# Minibinder variants against an asterid DNA-directed RNA polymerase subunit

The target is a DNA-directed RNA polymerase subunit from asterids.

Target sequence: MLCDFEVRLYVVVPMEDIKKSGELPGSIVIRRLFSQLTFLRATEDCGYFLKVTKVKSVGSGKLLDSSKYIMFPVTFHSRTFLPKTGEVLVGIVIEVCRHGVFLKCGPMNSIYLSVRKMPNYNYVSGENPFFICNDQSRIENEVAVRFVVYAMRWSRTLVRKFDVLASIDGDSLGPVSLNGFDGLEL

Starting binder sequence: MGFQEMVKEIKKKHKKLRKRTVKALKRKKGARKEFEKFKEHVYDTNILLEDIKKKLTPEEQQEALDLHFEMFDAYDELRYLLEKLEAEQAAENN

A model of the two together, with the target as the first chain:
Amino acid sequence: MLCDFEVRLYVVVPMEDIKKSGELPGSIVIRRLFSQLTFLRATEDCGYFLKVTKVKSVGSGKLLDSSKYIMFPVTFHSRTFLPKTGEVLVGIVIEVCRHGVFLKCGPMNSIYLSVRKMPNYNYVSGENPFFICNDQSRIENEVAVRFVVYAMRWSRTLVRKFDVLASIDGDSLGPVSLNGFDGLEL
Amino acid sequence: MGFQEMVKEIKKKHKKLRKRTVKALKRKKGARKEFEKFKEHVYDTNILLEDIKKKLTPEEQQEALDLHFEMFDAYDELRYLLEKLEAEQAAENN
Repeated sequence: MLCDFEVRLYVVVPMEDIKKSGELPGSIVIRRLFSQLTFLRATEDCGYFLKVTKVKSVGSGKLLDSSKYIMFPVTFHSRTFLPKTGEVLVGIVIEVCRHGVFLKCGPMNSIYLSVRKMPNYNYVSGENPFFICNDQSRIENEVAVRFVVYAMRWSRTLVRKFDVLASIDGDSLGPVSLNGFDGLEL
Repeated sequence: MGFQEMVKEIKKKHKKLRKRTVKALKRKKGARKEFEKFKEHVYDTNILLEDIKKKLTPEEQQEALDLHFEMFDAYDELRYLLEKLEAEQAAENN
């Protein structure tokens, strides 16, 4: 689900960059925020950061112990992607195996669609494995799949992310065409 | 006897395969093979738990789900470490 959250964090700026530029520190801080947003790790509360929608404030800088860096508190609004159980999403197949398929959906790439959640699909092994349905629909690498989030959990491992269990067991779920964005494709 | 003993056996094998993979990572030898065995156990466990899901109480279903995510956490951690090791070894060959 796309969300908009107010976020407060610190932006660290090298002192050298402030001295070199002659710009106001606020302008440098905002530019670093924009350039660094896509590298921000997802959080359990906000999800994945997509873009800055509004900068509310840039606070006073604080020197770090080394005096090589200045840390500025920044309050801003960000467009985020925060998955929810029961949400219907479209993902792209990134791997196929006998156990099911793995999907990505925007910044989220830990989505598992178990073969047990793919009714009427049969696995076909080979160098380019795929699942095939009685109606000749295929689920294979690079195919768009409409799925429901049937379970999810925030993982606090080395890579902060949501782990998602997907299902296509339900009405209007399964492989789809992406050219249907205009609402005319089935 | 049924579900709780099954979970105990799944966790026992998980711990064993995780230890083997960690040991291979430290030796920098045979880690891909051990990781593939570990990966297979994670997904075979998901299939097993889905096959019995309808016979489980709601509390047991939640426990199975928690177990699945715990095993996937370990899977992601070991995959990260393995990919790091393989990148270092590729750099040494050049």

All structures and outcomes come from computational prediction, and none has been confirmed by experiment.

## Step 1: L65N

L65N scores far below the starting design, which remains the baseline. Binder L65, on helix 3, rests against target A151, and with asparagine there the binder cannot be placed reliably. A polar amide probably suits this small nonpolar contact poorly.

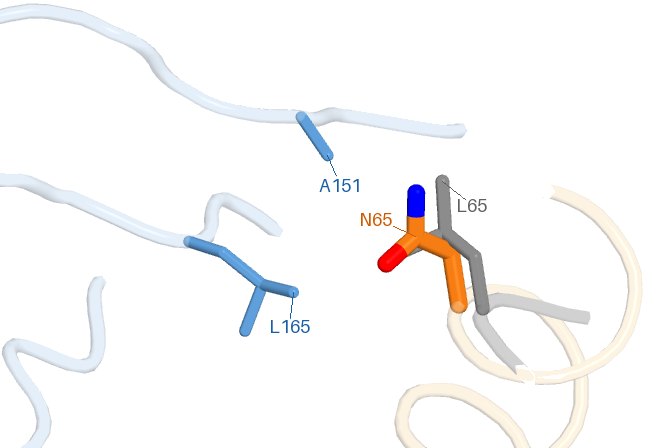
L65N near target A151 and L165, with the old side chain in gray, the new one in orange and target residues in blue. The close-ups each come from a single predicted structure, whose polar contacts are dashed; only those that persist from model to model count as bonds in the text.

## Step 2: D51T

With D51T, the design scores far below the baseline. Binder D51, on helix 2, lies against target R116 and forms a salt bridge with it. The variant has no dependable predicted arrangement, which suggests that this charge pair, unavailable to threonine, helps anchor the helix.

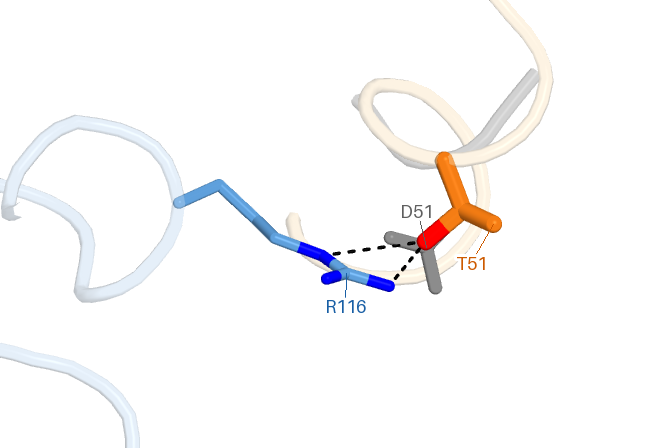
D51T beside target R116.

## Step 3: L65F

L65F scores far below the baseline. The leucine contact with target A151 gives way to an uncertain placement of the whole binder. Since phenylalanine is also hydrophobic, size and shape appear to matter here as well as polarity.

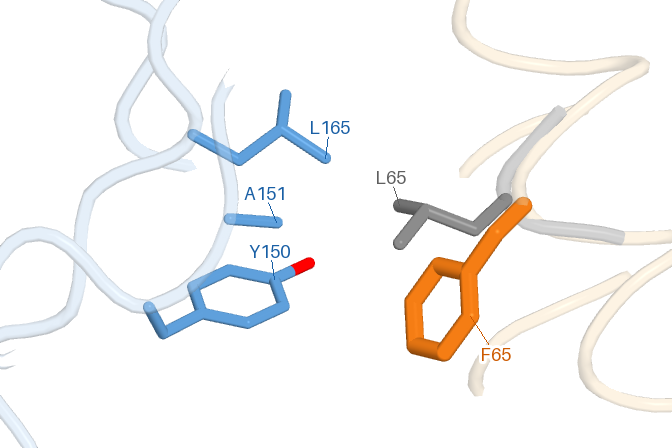
L65F with target Y150, A151 and L165.

## Step 4: N46I

The N46I variant scores below the baseline. Binder N46, on helix 2, hydrogen-bonds to target Y112 and S114, whereas isoleucine only grazes Y112. Other contacts shift too: binder E50, for example, gains a hydrogen bond to target S114 but loses its salt bridge to K117. The lost polar contacts plausibly outweigh the gains.

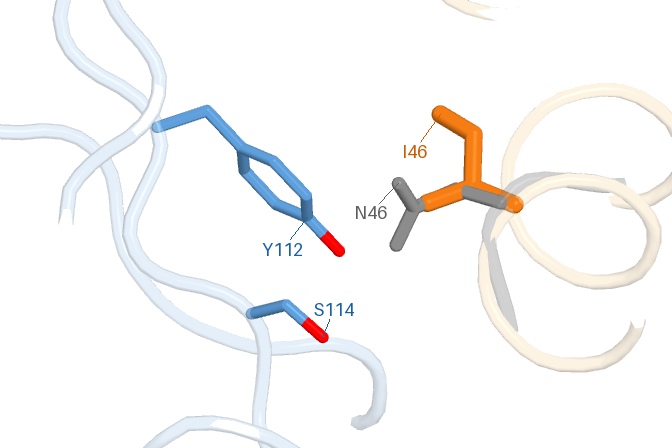
N46I beside target Y112 and S114.

## Step 5: E40D

E40D scores above the baseline and is carried forward. At this helix 2 position, both acids form a salt bridge with target R98, so the contacts do not explain the gain. The shorter aspartate may hold the pair with less flexibility.

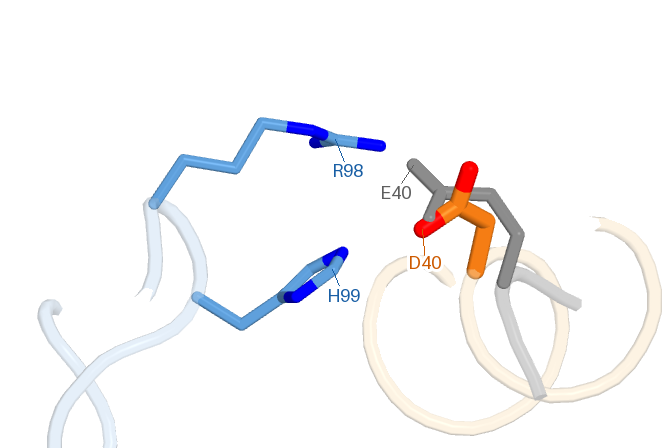
E40D near target R98 and H99.

## Step 6: F69D

F69D scores far below the new baseline. Binder F69, on helix 3, covers target A151, M152, R153, D163 and L165, and the aspartate variant yields no trustworthy complex. Likely causes are the loss of nonpolar bulk and the arrival of a negative charge near target D163.

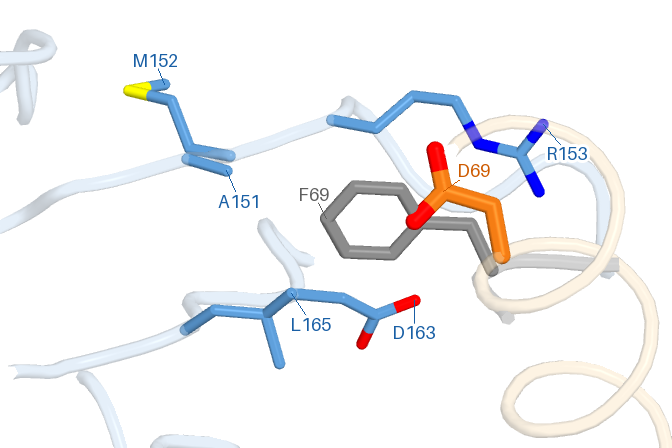
F69D laid onto the earlier design's pose, with target A151, M152, R153, D163 and L165.

## Step 7: D40Y

The design with D40Y scores far below the baseline. Tyrosine leans on target H99 but gives up the salt bridge to R98. Further along the helix, binder I47 and D51 lose their packing against target V115 and R116, respectively. A new salt bridge between binder D66 and target R153 apparently cannot compensate.

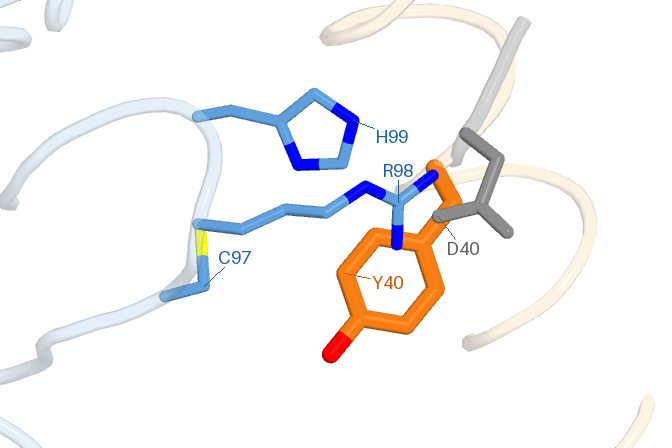
D40Y with target C97, R98 and H99.

## Step 8: E50W

E50W scores far below the baseline. Binder E50, on helix 2, lies along target R116, pairs with K117 and hydrogen-bonds to Y150. Tryptophan touches all three but makes neither polar interaction, so this basic patch seems to favor an acid over a bulky ring.

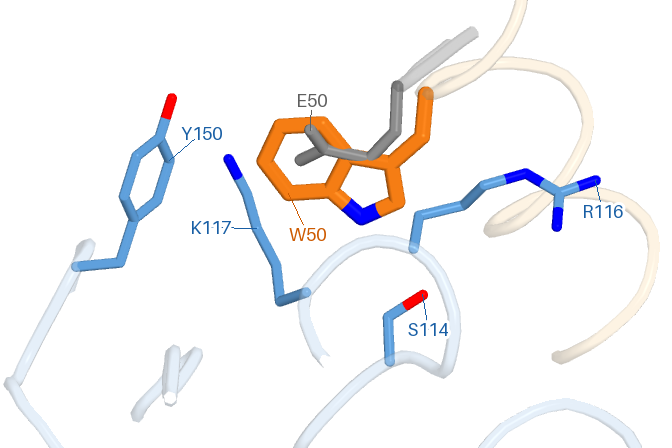
E50W among target S114, R116, K117 and Y150.

## Step 9: D76N

D76N scores above the baseline and is kept alongside E40D. Binder D76, on helix 3, forms a salt bridge with target K161 but sits close to the negatively charged D163. Asparagine still touches target K161 and hydrogen-bonds to S110 and D163. Trading repulsion for hydrogen bonds is probably worth more than the salt bridge. New contacts elsewhere, including binder K39 against target F102, may contribute.

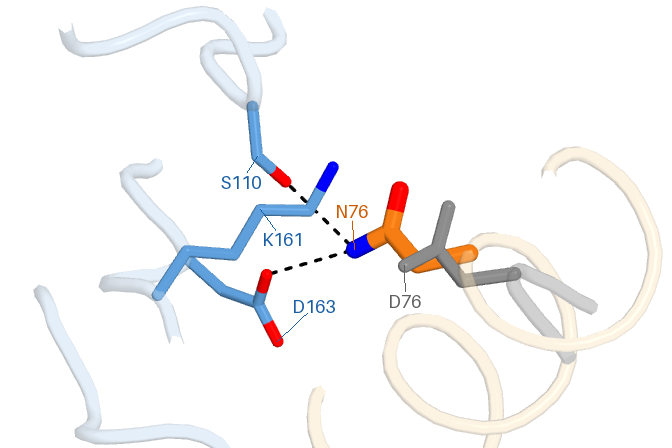
D76N with target S110, K161 and D163.

## Step 10: D40Y/I47Q/N76Q

Together, D40Y/I47Q/N76Q score far below the baseline. Binder Y40 again forfeits the salt bridge to target R98. Binder I47 contacts target H99, V115 and R116, of which glutamine retains only R116. Binder Q76 keeps the hydrogen bond to target S110 and exchanges the one to D163 for one to K161. Step 7 suggests that D40Y could account for the drop, leaving the other two effects unresolved.

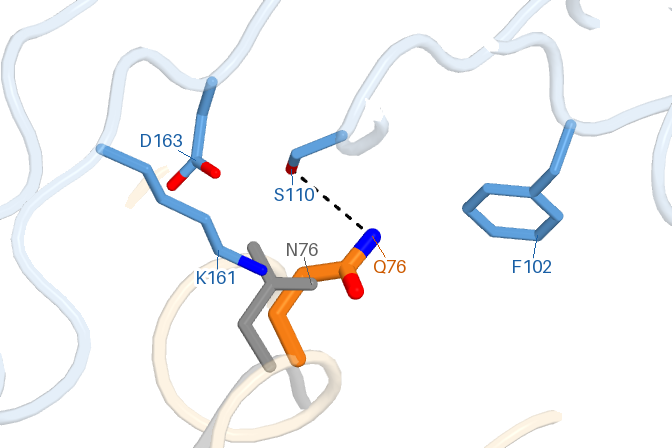
N76Q with target F102, S110, K161 and D163.

## Step 11: I47Y

I47Y scores far below the baseline. At this helix 2 position, tyrosine keeps the contacts with target V115 and R116 and adds a hydrogen bond to R116, but no longer touches H99. These changes hardly explain so large a drop, though the ring may fit the space less well than isoleucine.

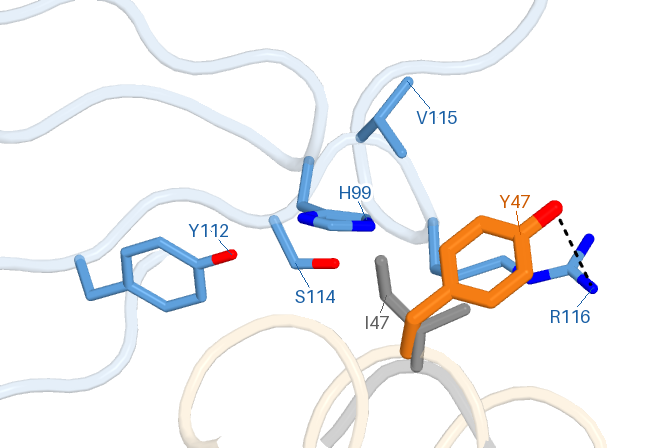
I47Y among target H99, Y112, S114, V115 and R116.

## Step 12: D44E/I47L/D51P

The combination D44E/I47L/D51P scores far below the baseline. Before the edits, binder D44 pairs with target R98 and hydrogen-bonds to H99, binder I47 meets target H99, V115 and R116, and binder D51 pairs with target R116. Afterward, the predicted complex is too uncertain to interpret. Proline is a likely culprit, since it removes a charge and tends to break helices, but no edit is isolated.

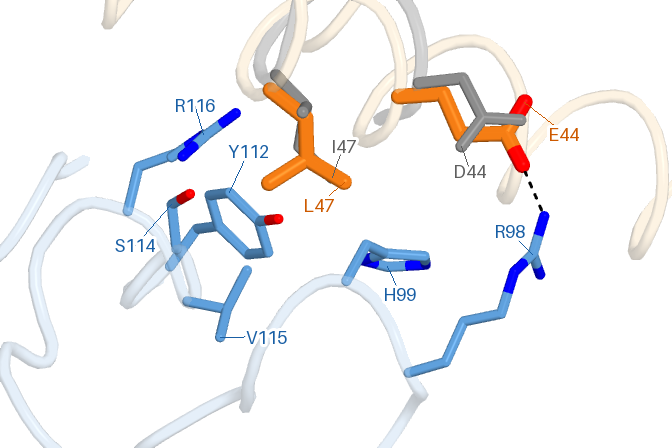
D44E/I47L with target R98, H99, Y112, S114, V115 and R116.

## Step 13: E77T

E77T scores about level with the baseline and is not adopted. Binder E77, on helix 3, only brushes target V159, and threonine makes similarly faint contact with target T157. Neither side chain seems to contribute much beside this loop.

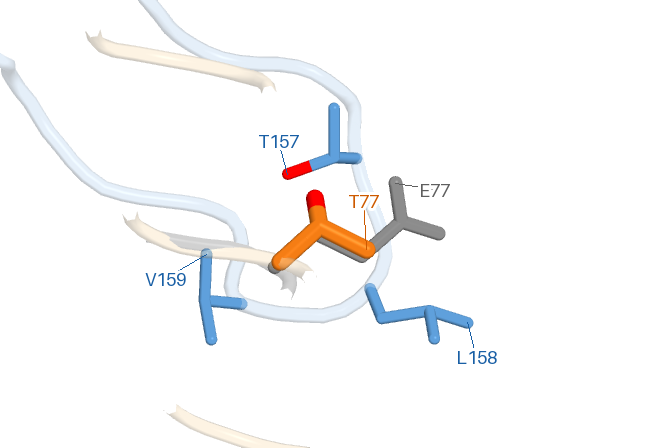
E77T near target T157, L158 and V159.

## Step 14: Y43F/H68F/F69L

Y43F/H68F/F69L scores above the baseline, and all three edits are carried forward. Binder F43 preserves tyrosine's packing against target H99, F102 and Y112. Binder F68 reaches target Y112 as well as the L165 that histidine touches, while binder L69 retains only L165 from phenylalanine's broad footprint.

Nearby, binder F72 gains contact with target S110 and I111, although binder N76 loses its hydrogen bond to S110 and binder I47 leaves target R116. Better nonpolar packing across the target's strands may explain the gain, but the credit belongs to the set.

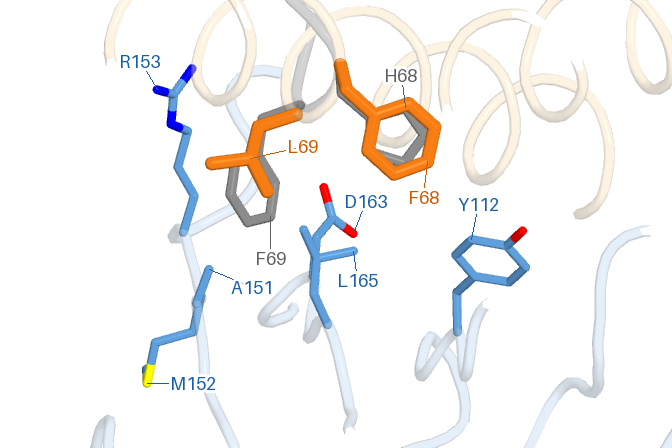
H68F/F69L with target Y112, A151, M152, R153, D163 and L165.

## Step 15: N46E

With N46E, the design scores about the same as the baseline, so asparagine stays. Both side chains lie against target Y112 and hydrogen-bond to S114. Taken with N46I, this suggests that the hydrogen bond matters more than whether an amide or an acid supplies it.

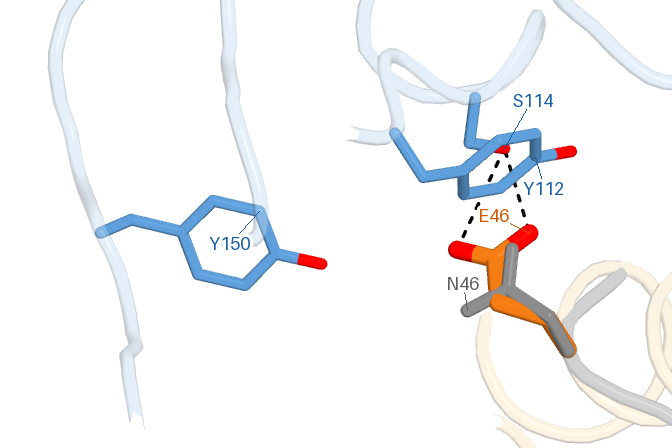
N46E beside target Y112, S114 and Y150.

## The best design and what the predictions favor

The best design is that of step 14. It carries E40D/Y43F/H68F/F69L/D76N, scores far above the start and has a confidently predicted interface.

Final binder sequence: MGFQEMVKEIKKKHKKLRKRTVKALKRKKGARKEFEKFKDHVFDTNILLEDIKKKLTPEEQQEALDLFLEMFDAYNELRYLLEKLEAEQAAENN

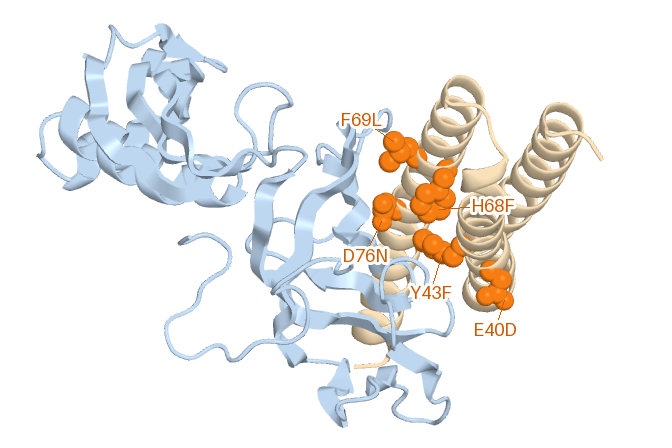
The final complex, with the target in pale blue, the binder in pale orange and side chains that differ from the start as orange spheres.

On binder helix 2, the predictions favor acids facing the target's basic loops: D40 and D44 for target R98, E50 for K117, and D51 for R116. Between them, the preferred binder residues are an aromatic at 43, a hydrogen-bonding side chain at 46 and a compact isoleucine at 47.

On helix 3, they favor a nonpolar face of binder L65, F68, L69 and F72 over the strands bearing target Y112, A151 and L165. At binder position 76, a neutral amide is preferred to an acid beside target D163, while position 77 tolerates either residue tried.

The predictions argue against tyrosine at binder positions 40 and 47, tryptophan at 50 and phenylalanine at 65. They also disfavor removing the acid at 51, losing the hydrogen bond at 46, and placing short polar or acidic side chains at 65 and 69.